Researcher: The target is a bacterial Roadblock/LC7 domain-containing protein.

Target sequence: MQTLIEDIFAISNDIRYVAVYRDGQLTSTERPGLDNASASESDKYEELIVNPAILTLATQRGNIDCGGCRFILIRYGNFFQYIAPIRGGHISVGIQPLPSP

Starting antibody Fv, numbered sequentially along each chain: VH: QVQLVQSGGEVKKPGASVKVSCKASGYTLDEDLVSWVRQAPGQGLEWMGWILPALMLIKYAQKVQGRVSMTIDTHTSTANMELRSLRSDDTAVYYCAKTSVLGGLLSDDPYRQVWGQGTTVTVSS VL: DVVMTQSPLSLPVTLGQPASISCRSSQSLQLSSGNNYLSWFQQRPGQSPRRLIYKASNRDSGVPDRFSGSGSGTDFTLKISRVEAEDVGVYYCMQNVQSPYTFGGGTKVEIK

Modeller: All structures and binding effects here are a prediction model's best guesses, not measurements.

Researcher: For the first round, rate heavy-chain T28W/L52F/L102V as positive, negative or null for affinity.

Modeller: Strongly negative, by prediction. W28 loses the hydrogen bond to target R70, and the shorter V102 only grazes target Y82, while F52 still meets target I11. Salt bridges to target R70 and D14 also disappear. The starting design remains the parent sequence until something beats it.

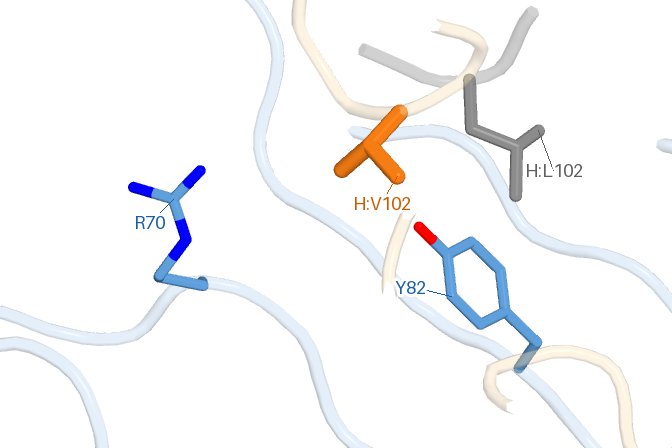
Heavy-chain L102V near target R70 and Y82, with the old side chain gray, the new one orange and target residues blue. Only one of the repeated predictions is pictured each time, with dashes for its possible hydrogen bonds; the text goes by what most predictions agree on, which may be fewer bonds.

Researcher: How does heavy-chain Y111N with light-chain L31K/S32Y compare with the parent sequence?

Modeller: It is predicted to match it. N111 lets go of target D7, and K31 of target E6, but Y32 lies against target E6, F9 and A10. That new packing may offset the losses.

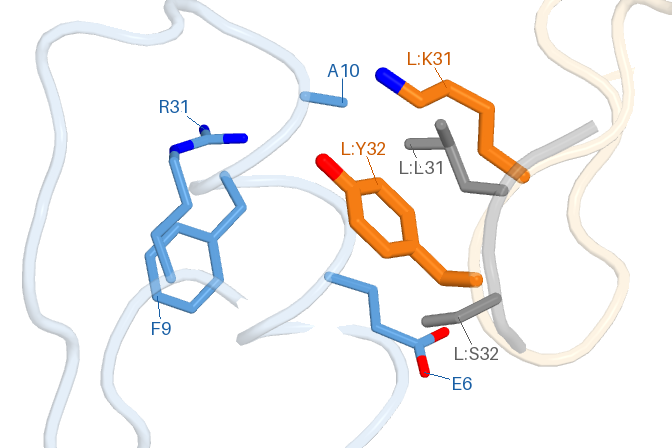
Light-chain L31K/S32Y near target E6, F9 and A10.

Researcher: Is heavy-chain L55I/Y111K going to bind worse?

Modeller: Yes, worse in the prediction. I55 keeps target Y82 and I95 but misses V93, perhaps because it branches closer to the backbone. K111 hardly reaches target D7, despite their opposite charges.

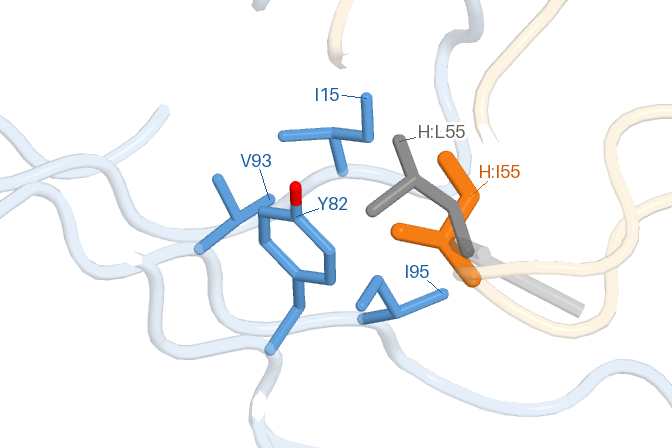
Heavy-chain L55I among target I15, Y82, V93 and I95.

Researcher: Should heavy-chain D30S with light-chain S33D go forward?

Modeller: No; predicted binding falls sharply. The complex cannot be placed reliably, so the new contacts are unknown. D30 bridges to target R70 in the parent sequence, and S33 hydrogen-bonds to target E6, so the pair may remove an attraction and add a repulsion.

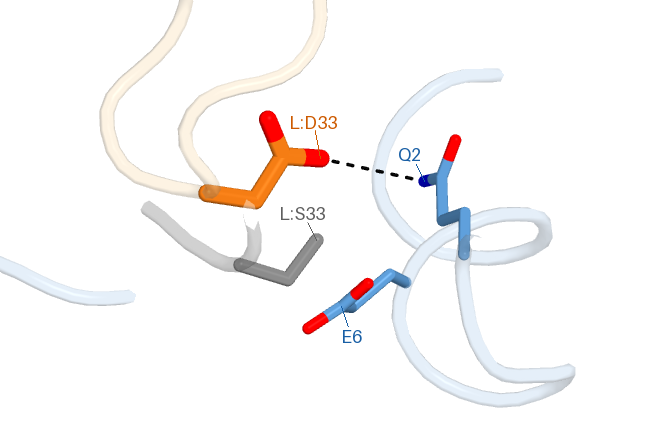
Light-chain S33D near target Q2 and E6.

Researcher: Rate heavy-chain E31D/L106D for affinity.

Modeller: Null, as modelled. D31 trades contacts with target F71 and Y82 for a salt bridge to R70. D106 keeps target I86 and hydrogen-bonds to the R87 backbone, while heavy-chain K59 loses its bridge to target D14. The exchanges seem to cancel.

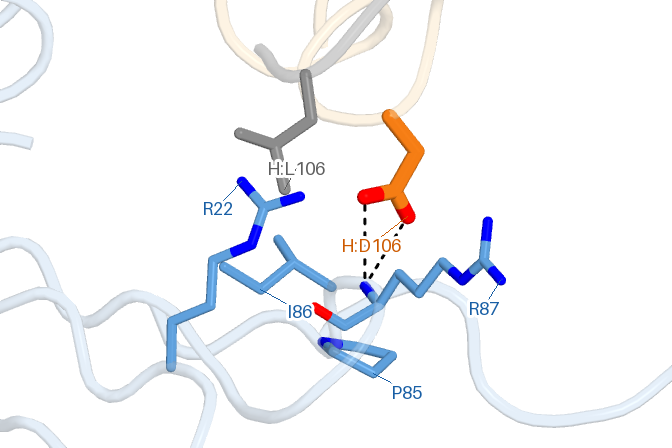
Heavy-chain L106D near target I86 and R87.

Researcher: Evaluate heavy-chain W50I with light-chain L31F/Y37L against the parent sequence.

Modeller: It is expected to underperform, and it sits differently on the target. I50 gives up most of tryptophan's packing against target I11 and S12, and L37 cannot make tyrosine's hydrogen bonds to target E6 and D7. F31 gains target F9, T29 and P32, apparently without compensating.

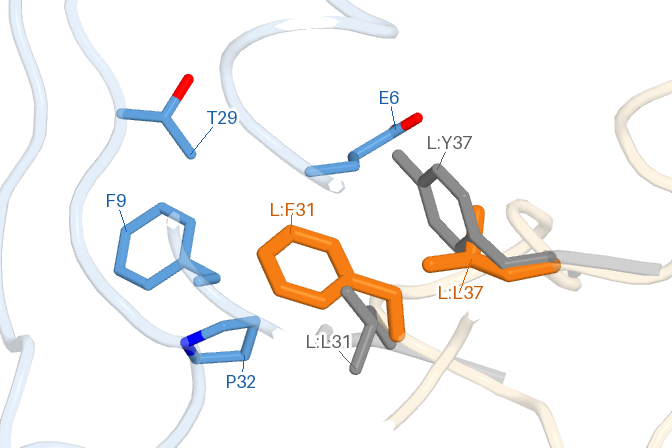
Light-chain L31F/Y37L near target E6, F9, T29 and P32, with the old binder overlaid on the new pose.

Researcher: Will heavy-chain L55F with light-chain G34S bind worse?

Modeller: No, it is predicted to bind better, and becomes the parent sequence. In CDR-H2, F55 keeps target Y82, V93 and I95 and adds I15, so the ring plausibly fills this hydrophobic pocket more fully. S34 makes no lasting contact, though an indirect contribution remains possible.

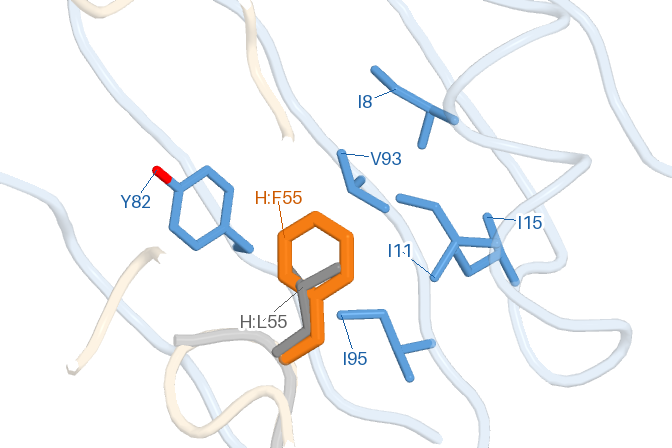
Heavy-chain L55F among target I15, Y82, V93 and I95.

Researcher: Should heavy-chain M56I/L57H be kept?

Modeller: No; it severely undermines modelled binding. I56 touches target L73 and F80 as methionine does. H57 hydrogen-bonds to target S12 and D14 but leaves I95, suggesting that polar bonds poorly replace hydrophobic packing at the pocket's edge.

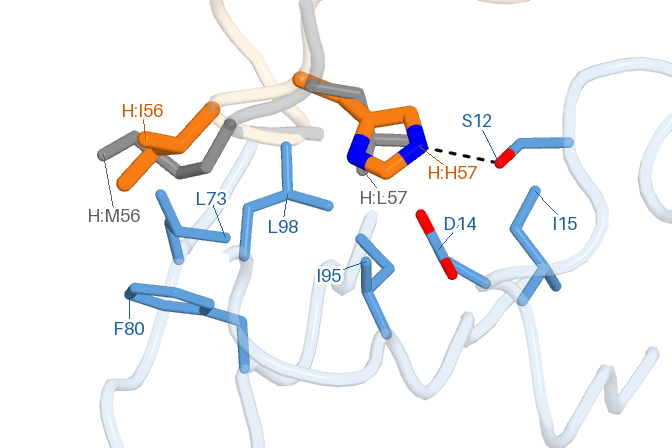
Heavy-chain M56I/L57H near target S12, D14, L73, F80 and I95.

Researcher: How do you rate heavy-chain A54F/M56V with light-chain Y37G?

Modeller: Strongly negative for predicted affinity. Both heavy-chain positions keep their partners. Glycine removes the ring that engages target E6, D7 and A10, and neighbouring CDR-L1 residues lose their grip on E6. That loop may need a substantial side chain here.

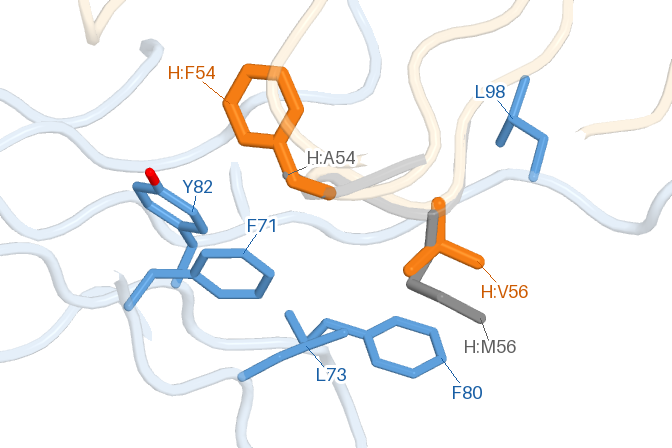
Heavy-chain A54F/M56V near target F71, L73, F80 and Y82.

Researcher: How does heavy-chain L33M/L102Y with light-chain S33N compare?

Modeller: It is predicted to trail the parent sequence. Y102 gains a hydrogen bond to target Y82 but loses I8, and heavy-chain E31 loses its own bond to Y82. Light-chain N33 drops serine's hydrogen bonds to target E6, while heavy-chain M33 stays marginal.

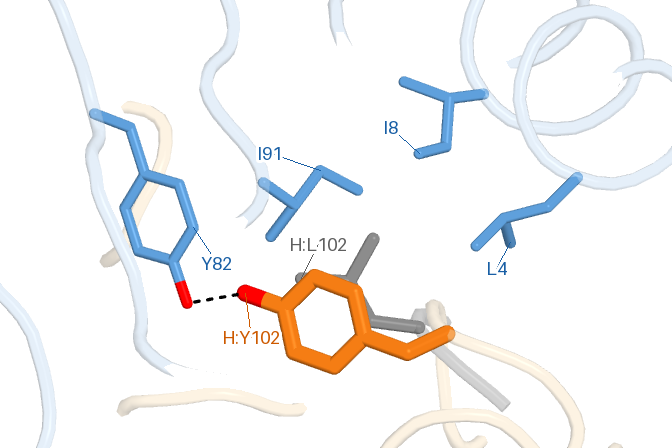
Heavy-chain L102Y near target I8, Y82 and I91.

Researcher: Will heavy-chain F55M/L105V with light-chain K55Y bind worse?

Modeller: Yes, far worse by prediction. Heavy-chain M55 loses target I15, and V105 loses target L4. Light-chain Y55 replaces a salt bridge to target D7 with a hydrogen bond. Reduced packing and lost charge pairing could both contribute.

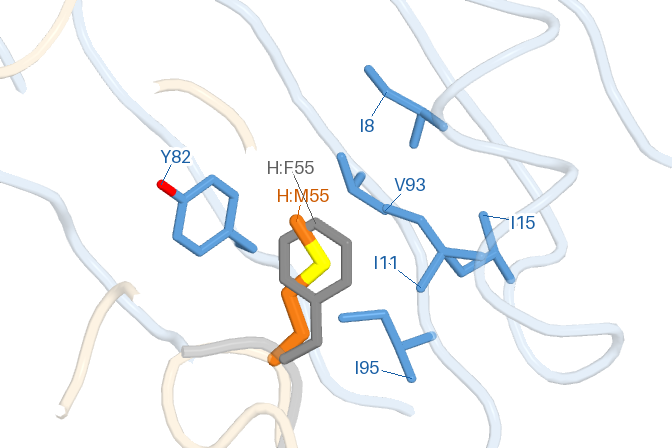
Heavy-chain F55M among target I15, Y82, V93 and I95.

Researcher: Should heavy-chain T28D with light-chain L31F/Y37R go forward?

Modeller: Yes; predicted binding improves, making this the parent sequence. D28 turns a hydrogen bond with target R70 into a salt bridge, R37 pairs with target D7, and F31 rests on target F9 and A10. Several hydrogen bonds to target E6 vanish, but matching charges on two patches may outweigh that.

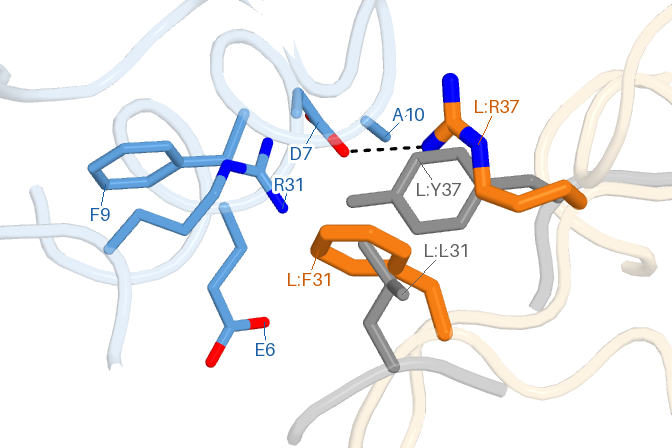
Light-chain L31F/Y37R near target E6, D7, F9 and A10.

Researcher: Rate heavy-chain P53K/G103S/S107D.

Modeller: Null, according to the prediction. None of the new side chains holds the target steadily, and the old residues scarcely do either. Elsewhere, a hydrogen bond to target R87 appears and heavy-chain D30 loses its bridge to target R70.

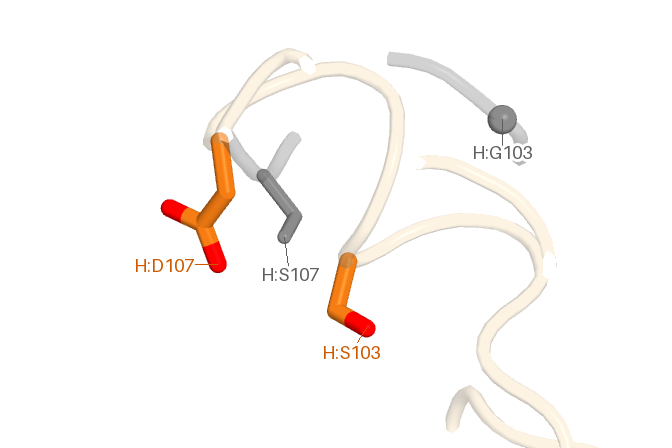
Heavy-chain G103S/S107D, with the old binder overlaid on the new pose and no target residue close enough to draw.

Researcher: Evaluate heavy-chain P53K/G104P/S107D against the parent sequence.

Modeller: It is predicted to outperform it, and takes its place. Two previously uninvolved CDR-H3 positions engage: P104 meets target L4, and D107 forms a salt bridge with target R87. K53 remains uninvolved. This differs from the previous round only in having G104P instead of G103S, so proline may shape the loop to let D107 reach.

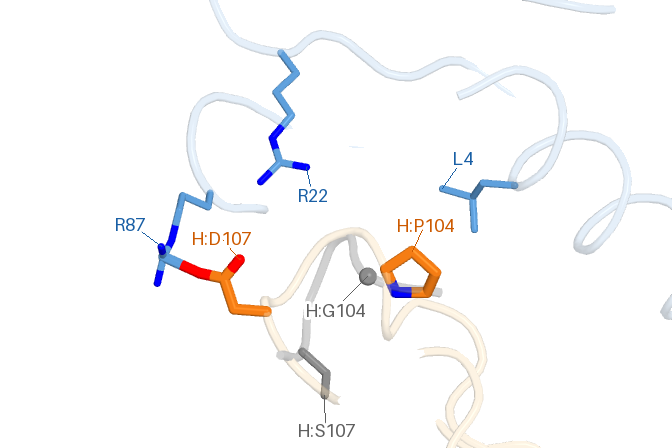
Heavy-chain G104P/S107D near target L4 and R87, with the old binder overlaid on the new pose.

Researcher: Is heavy-chain D30E/L52V/P104R going to bind worse?

Modeller: Yes, worse as modelled. E30 keeps target F71, but V52 loses target I11 and R104 leaves target L4. Heavy-chain L105 and L106 also shed packing, consistent with proline supporting the loop.

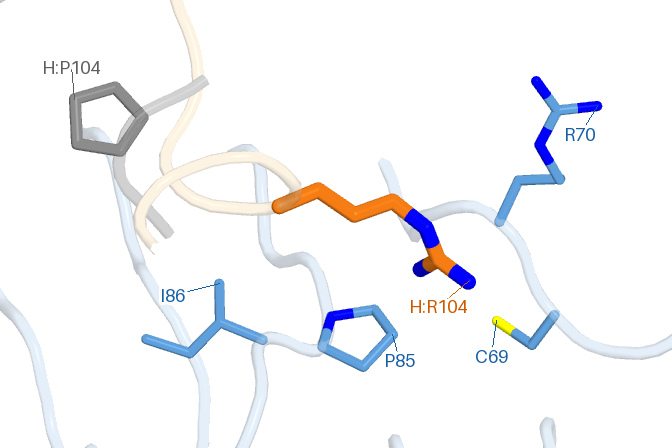
Heavy-chain P104R near target R70, P85 and I86, with the old binder overlaid on the new pose.

Researcher: Should heavy-chain A54M/F55V/Y111M be adopted?

Modeller: No; expected binding drops steeply. M54 loses target F71, the small V55 misses target I15, and M111 abandons target L4 and D7. Heavy-chain E31 also loses its bridge to target R70, so no single mutation can be blamed.

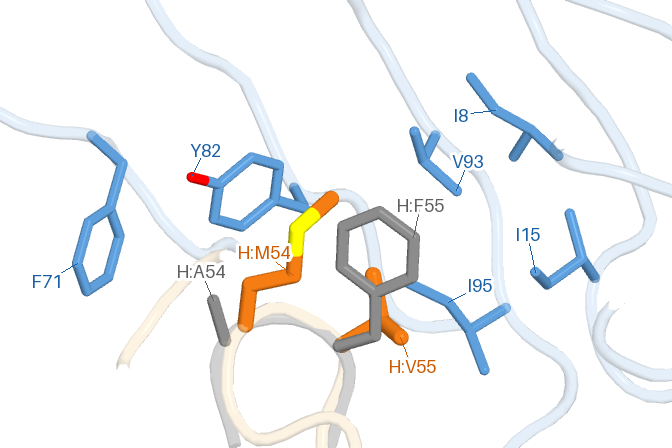
Heavy-chain A54M/F55V near target I15, F71, Y82, V93 and I95.

Researcher: Rate heavy-chain E31L/P104W/L105F.

Modeller: Negative for predicted affinity. W104 retains target L4, and F105 adds target I8 to leucine's contacts. However, L31 cannot make glutamate's salt bridge to target R70 or hydrogen bond to Y82, which may cost more than the added bulk returns.

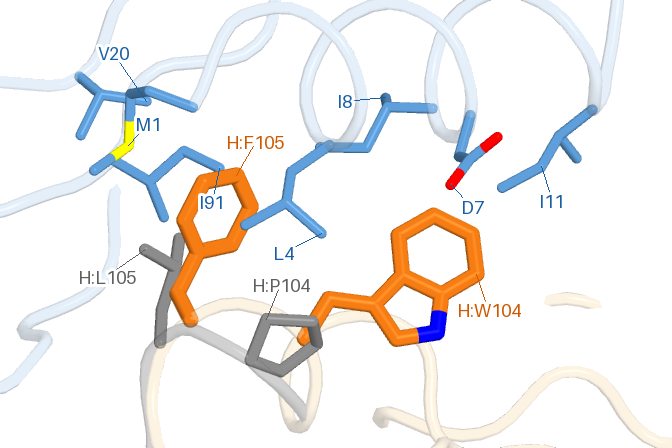
Heavy-chain P104W/L105F near target M1, L4, I8, V20 and I91.

Researcher: Which design is best overall?

Modeller: The one carrying heavy-chain T28D/P53K/L55F/G104P/S107D and light-chain L31F/G34S/Y37R. It is predicted to bind far better than the start, with a confidently modelled interface.

Final sequence: VH: QVQLVQSGGEVKKPGASVKVSCKASGYDLDEDLVSWVRQAPGQGLEWMGWILKAFMLIKYAQKVQGRVSMTIDTHTSTANMELRSLRSDDTAVYYCAKTSVLGPLLDDDPYRQVWGQGTTVTVSS VL: DVVMTQSPLSLPVTLGQPASISCRSSQSLQFSSSNNRLSWFQQRPGQSPRRLIYKASNRDSGVPDRFSGSGSGTDFTLKISRVEAEDVGVYYCMQNVQSPYTFGGGTKVEIK

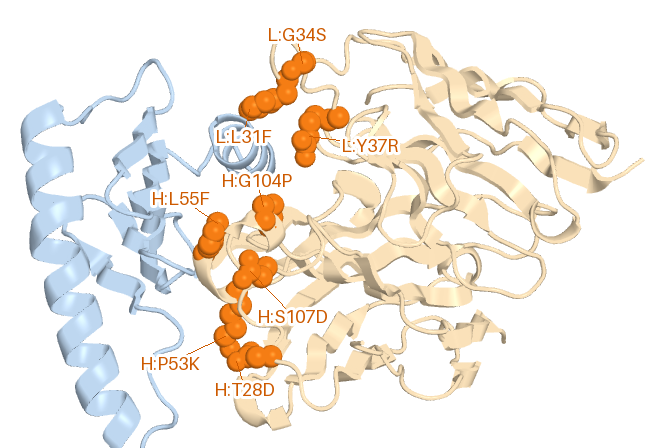
The final complex, with the target pale blue, the binder pale orange and side chains that differ from the start as orange spheres.

Researcher: What does this target want from a binder?

Modeller: The predictions favor a hydrophobic core bordered by complementary charges, although grouped mutations leave individual contributions uncertain.

In the heavy-chain core, they favor an aromatic F55 against target I15, Y82, V93 and I95, and a broad W50 over target I11 and S12. Leucines at 57, 102 and 105 extend the packing, with a rigid P104 beside target L4.

Around it, they favor acidic heavy-chain residues at 28 and 31 for target R70, and at 107 for target R87. Basic light-chain R37 and K55 suit target D7, with light-chain F31 covering target F9 and A10.

They generally disfavor designs that shrink the core side chains, enlarge heavy-chain A54, put histidine at heavy-chain 57, or strip the polar group from heavy-chain 31 or light-chain 37. Extra bulk or a new hydrogen bond is seldom favored when established packing or charge pairing is lost.